# Shaping a minibinder for the TRAF5 MATH domain

An isoleucine in a surface loop offers a greasy foothold on the MATH domain of human TNF receptor-associated factor 5 (TRAF5). The site also includes aromatic side chains, a run of serines and scattered charges. Here a 74-residue minibinder is mutated against it, with each variant built on the best design so far. All structures and binding outcomes are computed, not measured.

Target sequence: NGKLIWKVTDYKMKKREAVDGHTVSIFSQSFYTSRCGYRLCARAYLNGDGSGRGSHLSLYFVVMRGEFDSLLQWPFRQRVTLMLLDQSGKKNIMETFKPDPNSSSFKRPDGEMNIASGCPRFVAHSVLENAKNAYIKDDTLFLKVAV

Starting binder: QLFYPLEDQEEILQEQREKYERALNDPSFSPKQKRAIRKAYRQFLKEFRREKKKGGFSIDSKYKKKFQSLLRQR

## The N-terminal segment and its neighbours

The binder's Leu2 lies against target Phe97 and Phe106, and its Phe3 pairs backbone to backbone with target Gly118. Where the first helix begins, binder Glu7 and Asp8 form salt bridges with target Arg43.

The first variant changes phenylalanine 3 to tyrosine, leucine 6 to lysine, glutamate 7 to tryptophan and isoleucine 59 to asparagine, and it ranks lower than the start. Originally, Phe3 rests on target Pro120, Leu6 on target Gly50, and Ile59, in a later loop, on target Asp100 and Ser117. The variant cannot be placed reliably, so its contacts are unknown.

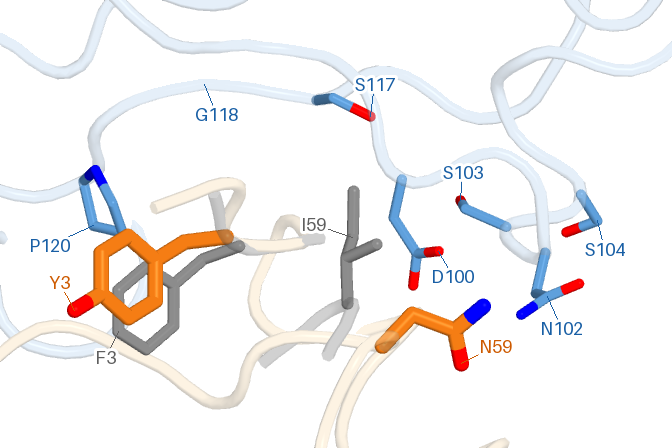
Phenylalanine 3 to tyrosine and isoleucine 59 to asparagine, with old side chains gray, new ones orange and target residues, including Asp100 and Pro120, blue. In every panel, a dashed line is a polar contact in that particular model; the description keeps to bonds found in a majority of the models.

Mutating tyrosine 4 to phenylalanine, leucine 6 to serine, aspartate 60 to glutamate and glutamine 68 to alanine gives weaker predicted binding. The new arrangement is uncertain. Chemically, phenylalanine lacks the hydroxyl that lets Tyr4 hydrogen-bond to target Ser103, while glutamate keeps the negative charge that Asp60 holds near target Asp100.

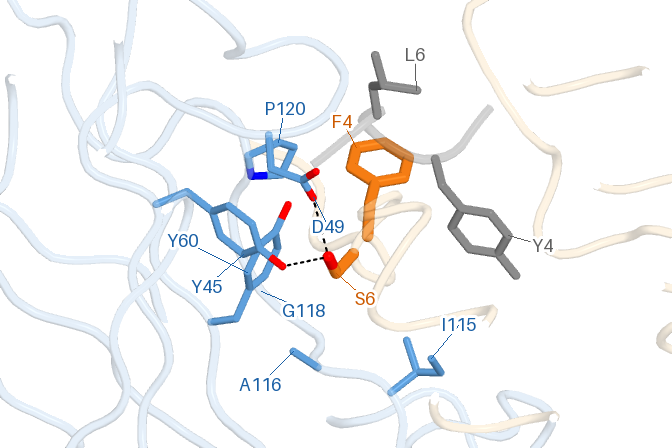
Tyrosine 4 to phenylalanine and leucine 6 to serine, with the old binder overlaid on the new pose and target Asp49 and Ile115 shown.

With glutamine 1 to methionine, glutamate 7 to tryptophan and aspartate 60 to asparagine, the design ranks lower. Glu7 pairs with target Arg43 and hydrogen-bonds to target Tyr45. A bulky, neutral tryptophan cannot supply that charge, a plausible cost, though no dependable structure confirms it.

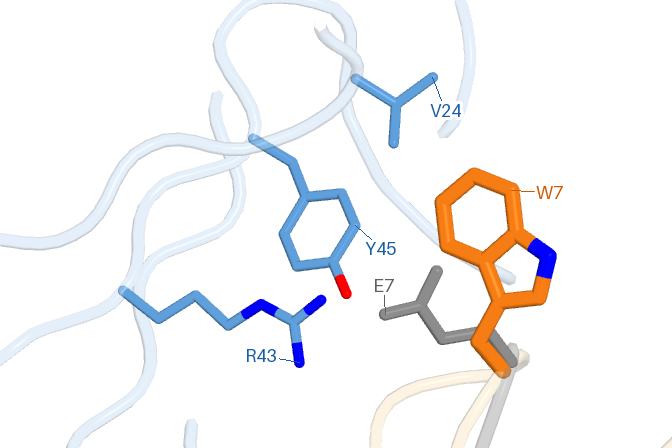
Glutamate 7 to tryptophan, with target Val24, Arg43 and Tyr45.

A variant combining tyrosine 4 to aspartate, leucine 6 to serine, glutamate 7 to aspartate and isoleucine 59 to serine is predicted to bind more weakly. Its position on the target is unresolved. Every replacement is smaller, so lost packing, such as that of Tyr4 against target Ile115, may contribute.

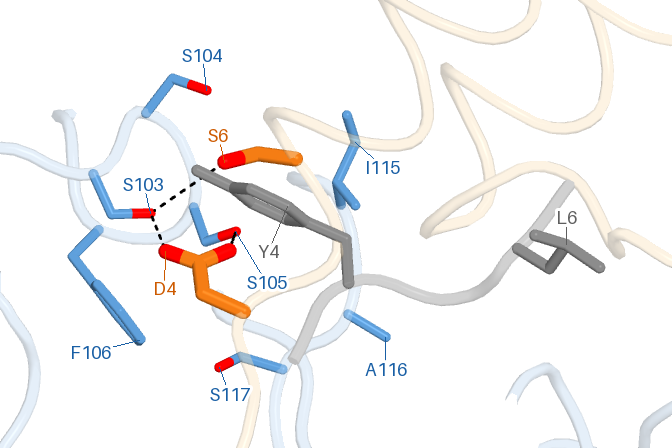
Tyrosine 4 to aspartate and leucine 6 to serine, with target Ser103, Phe106 and Ile115.

Changing phenylalanine 3 to serine and isoleucine 59 to threonine lowers the ranking. Both trade a hydrophobic side chain for a smaller polar one, perhaps giving up packing on target Pro120 and Ser117, but the modelled complex is too uncertain to tell.

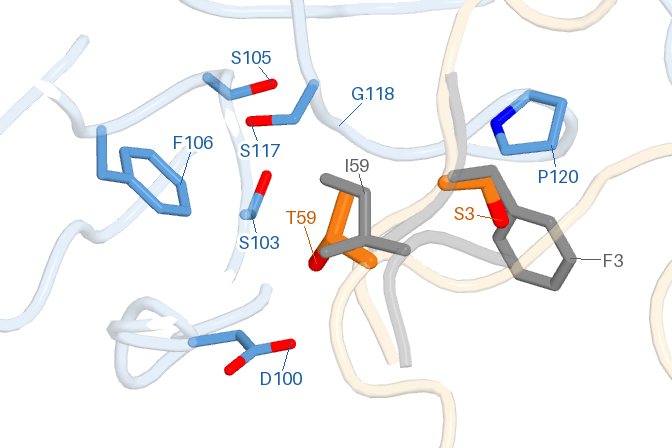
Phenylalanine 3 to serine and isoleucine 59 to threonine, with target Asp100, Ser117 and Pro120.

Leucine 6 to serine, glutamine 9 to glycine and leucine 24 to glutamine together rank lower. Of these, only Leu6 steadily touches the target, and the variant finds no clear placement. Glycine may also loosen the first helix. The starting binder remains the best design so far.

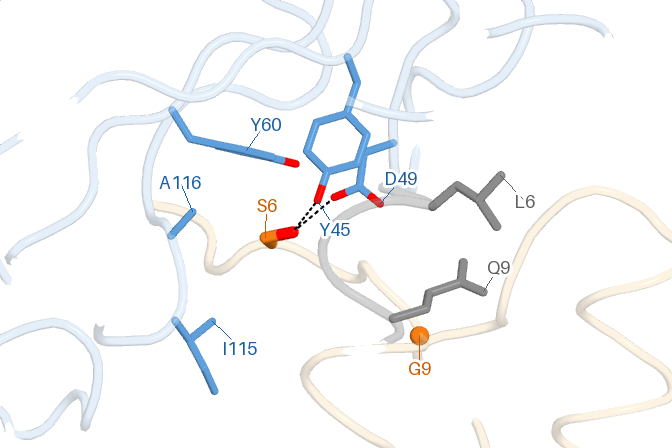
Leucine 6 to serine and glutamine 9 to glycine, with the old binder overlaid on the new pose and target Tyr45 and Asp49 shown.

## Around target Ile115

Aspartate 8 to glutamine, paired with serine 69 to glutamate, is predicted to bind more tightly. Gln8 gives up the salt bridge with target Arg43, keeps the packing on Ile115 and gains a hydrogen bond to the backbone of target Ala116. Position 69 has no lasting contact before or after, so the longer, neutral amide is the likelier cause, although it is not tested alone. Both mutations carry forward.

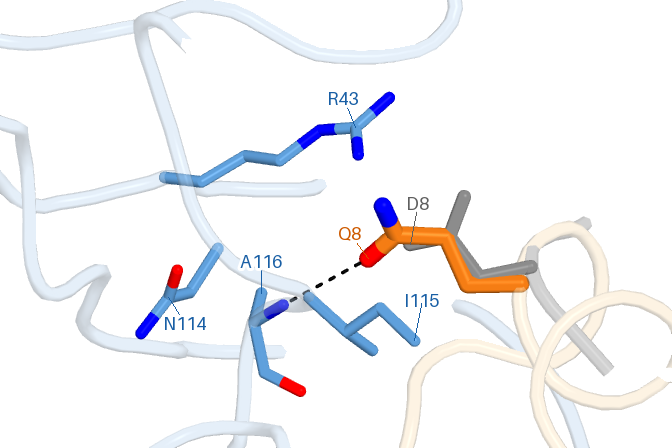
Aspartate 8 to glutamine, with target Arg43, Ile115 and Ala116.

The next variant takes tyrosine 4 to threonine, isoleucine 12 to tryptophan, glycine 55 to glutamine and lysine 65 to serine, and ranks about the same. Thr4 still touches target Ile115 but loses the bond to Ser103, and Trp12 loses its predecessor's contact with Ile115. Meanwhile, Gln55 gains a hydrogen bond to target Arg121. Gains and losses may cancel, and none of these mutations is kept.

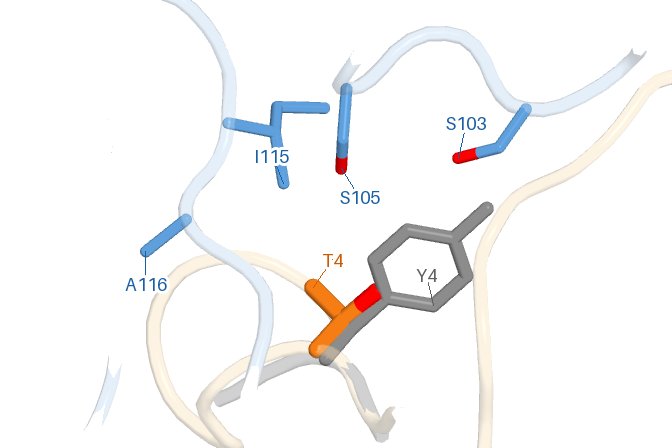
Tyrosine 4 to threonine, with target Ser103 and Ile115.

## The serine-rich loop and nearby surfaces

Isoleucine 12 to valine, lysine 64 to leucine and glutamine 68 to arginine raise the ranking. Val12 preserves the packing on target Ile115. In the third helix, Leu64 drops a marginal contact, while the long Arg68 adds a hydrogen bond to the backbone of target Asn102. Binder Ile59 also shifts from target Asp100 and Ser117 to Ser103. The new bond may help, but credit belongs to the set, which is carried forward.

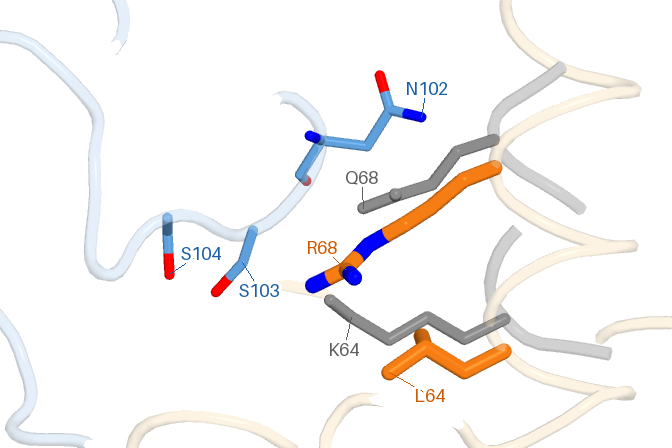
Glutamine 68 to arginine and lysine 64 to leucine, with target Asn102, Ser103 and Ser104.

With leucine 2 to methionine, glutamine 8 to isoleucine, isoleucine 59 to leucine and arginine 72 to serine, predicted binding is far weaker. No trustworthy pose emerges. Isoleucine cannot make Gln8's side-chain bond to target Ala116, methionine may fit target Phe97 less well than Leu2 does, and serine may be too short to replace Arg72's bond to target Asn102. These possibilities cannot be separated.

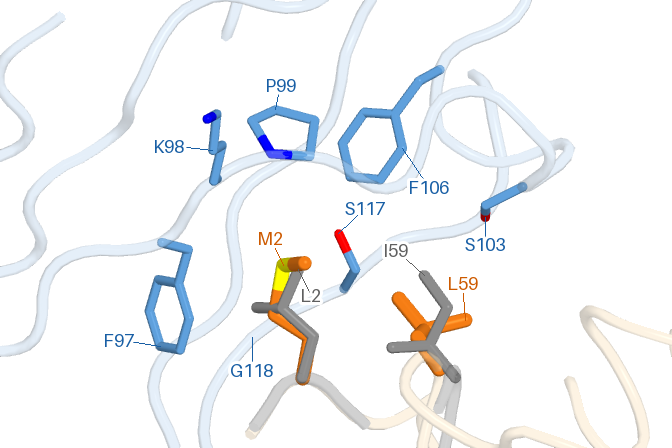
Leucine 2 to methionine and isoleucine 59 to leucine, with target Phe97, Ser103 and Phe106.

Changing glutamine 1 to methionine, leucine 6 to lysine, glycine 56 to glutamate and isoleucine 59 to glutamine yields a design predicted to bind far more tightly. Where Gly56 has no stable contact, Glu56 forms a salt bridge with target Arg121 and a hydrogen bond to target Ser51. Gln59 replaces simple packing with hydrogen bonds to target Ser103, Ser105 and Ser117, whose hydroxyls suit an amide that both donates and accepts.

Met1 only grazes the target, and Lys6 keeps leucine's backbone bond to target Asp49 and its packing on Gly50. Positions 56 and 59 therefore seem the likeliest contributors, though neither is isolated. All four mutations join the best design so far.

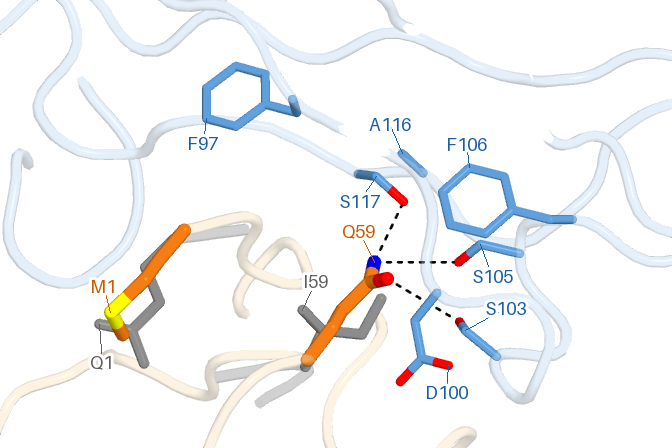
Isoleucine 59 to glutamine and glutamine 1 to methionine, with target Phe97, Ser103, Ser105 and Ser117.

## Along target Pro120, Arg43 and Tyr60

Phenylalanine 3 to tyrosine, glutamate 11 to alanine, glutamine 14 to lysine and phenylalanine 57 to leucine leave the ranking essentially unchanged. Tyr3 keeps the backbone pairing with target Gly118 and the packing on Pro120, suggesting that either ring serves. Ala11 only brushes target Ile115, where Glu11 packs, and positions 14 and 57 make no steady contact. The variant is set aside.

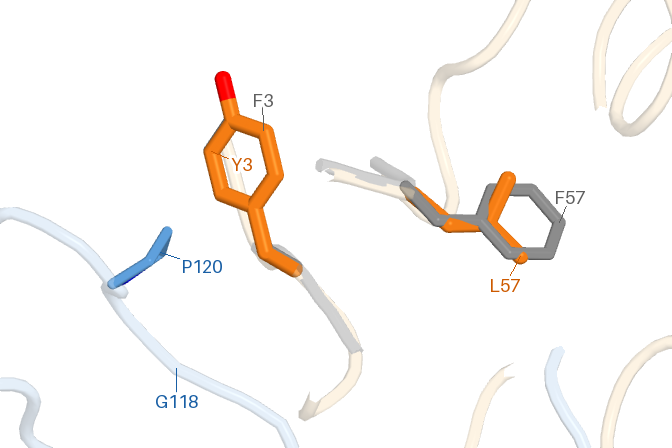
Phenylalanine 3 to tyrosine and phenylalanine 57 to leucine, with target Gly118 and Pro120.

A variant with phenylalanine 3 to tyrosine, glutamate 7 to aspartate and glutamate 11 to alanine ranks about level with the best design so far. Tyr3 and Ala11 behave as before, and the shorter Asp7 still reaches target Arg43, so charge may matter more than length there. These mutations are not retained.

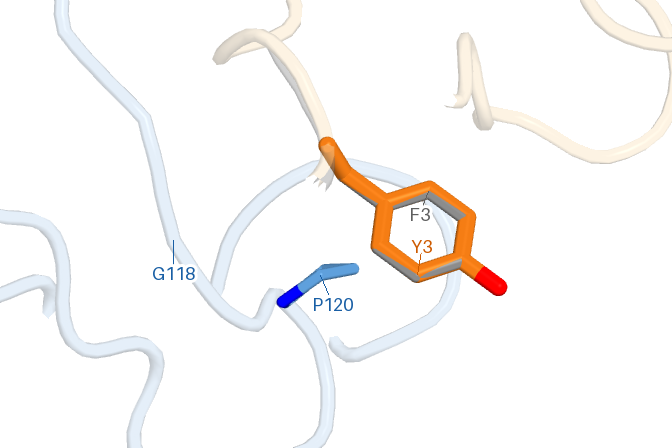
Phenylalanine 3 to tyrosine, with target Gly118 and Pro120.

Methionine 1 to arginine, proline 5 to alanine and arginine 68 to alanine together rank far lower. Arg1 remains peripheral. Ala5 still touches target Tyr60 but trades packing on Ala116 for a backbone hydrogen bond, and Ala68 keeps target Asn102 while losing Ser103. Binder Glu7 also comes near the like-charged target Asp49. Lost packing, repulsion and the removal of proline's rigidity could each matter, but the contacts do not clearly explain so large a drop.

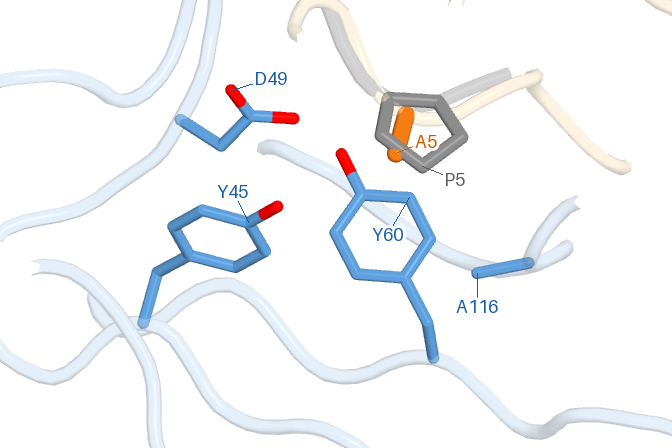
Proline 5 to alanine, with target Tyr45, Asp49, Tyr60 and Ala116.

## The whole interface

The best design overall is the variant that introduces Met1, Lys6, Glu56 and Gln59, inheriting Gln8, Val12, Leu64, Arg68 and Glu69. It ranks far higher than the start, and its interface is predicted with moderate confidence.

Final binder: MLFYPKEQQEEVLQEQREKYERALNDPSFSPKQKRAIRKAYRQFLKEFRREKKKGEFSQDSKYLKKFRELLRQR

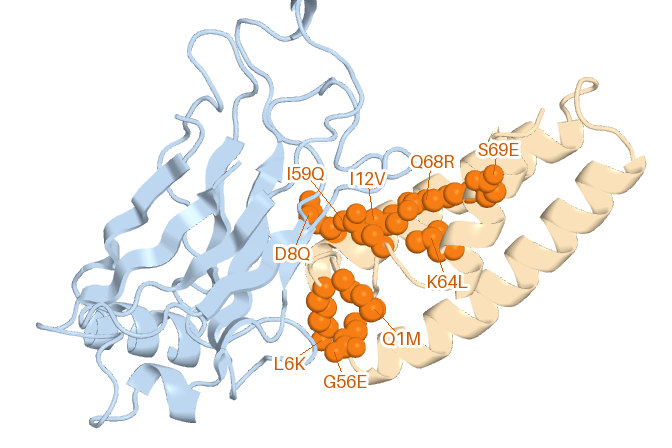
The final complex, with the target pale blue, the binder pale orange and side chains that differ from the start as orange spheres.

The predictions favor an N-terminal segment with leucine at position 2 against the target's phenylalanines, an aromatic ring at 3 on target Pro120, and proline at 5 on target Tyr60 and Ala116. Position 6 accommodates leucine or lysine, and position 7 suits an acid facing target Arg43. Around target Ile115, they favor tyrosine at 4, a compact hydrophobic residue at 12, and glutamine at 8, which also bonds to the target backbone.

Further along the binder, they favor polar side chains with reach: glutamate at 56 for target Arg121 and Ser51, glutamine at 59 for the serine cluster, and arginine at 68 beside target Asn102. Choices to avoid include serine at 3 or 6, alanine at 5 or 68, tryptophan at 7, isoleucine at 8 and short polar residues at 59. Each appears only in lower-ranking variants, though always alongside other mutations.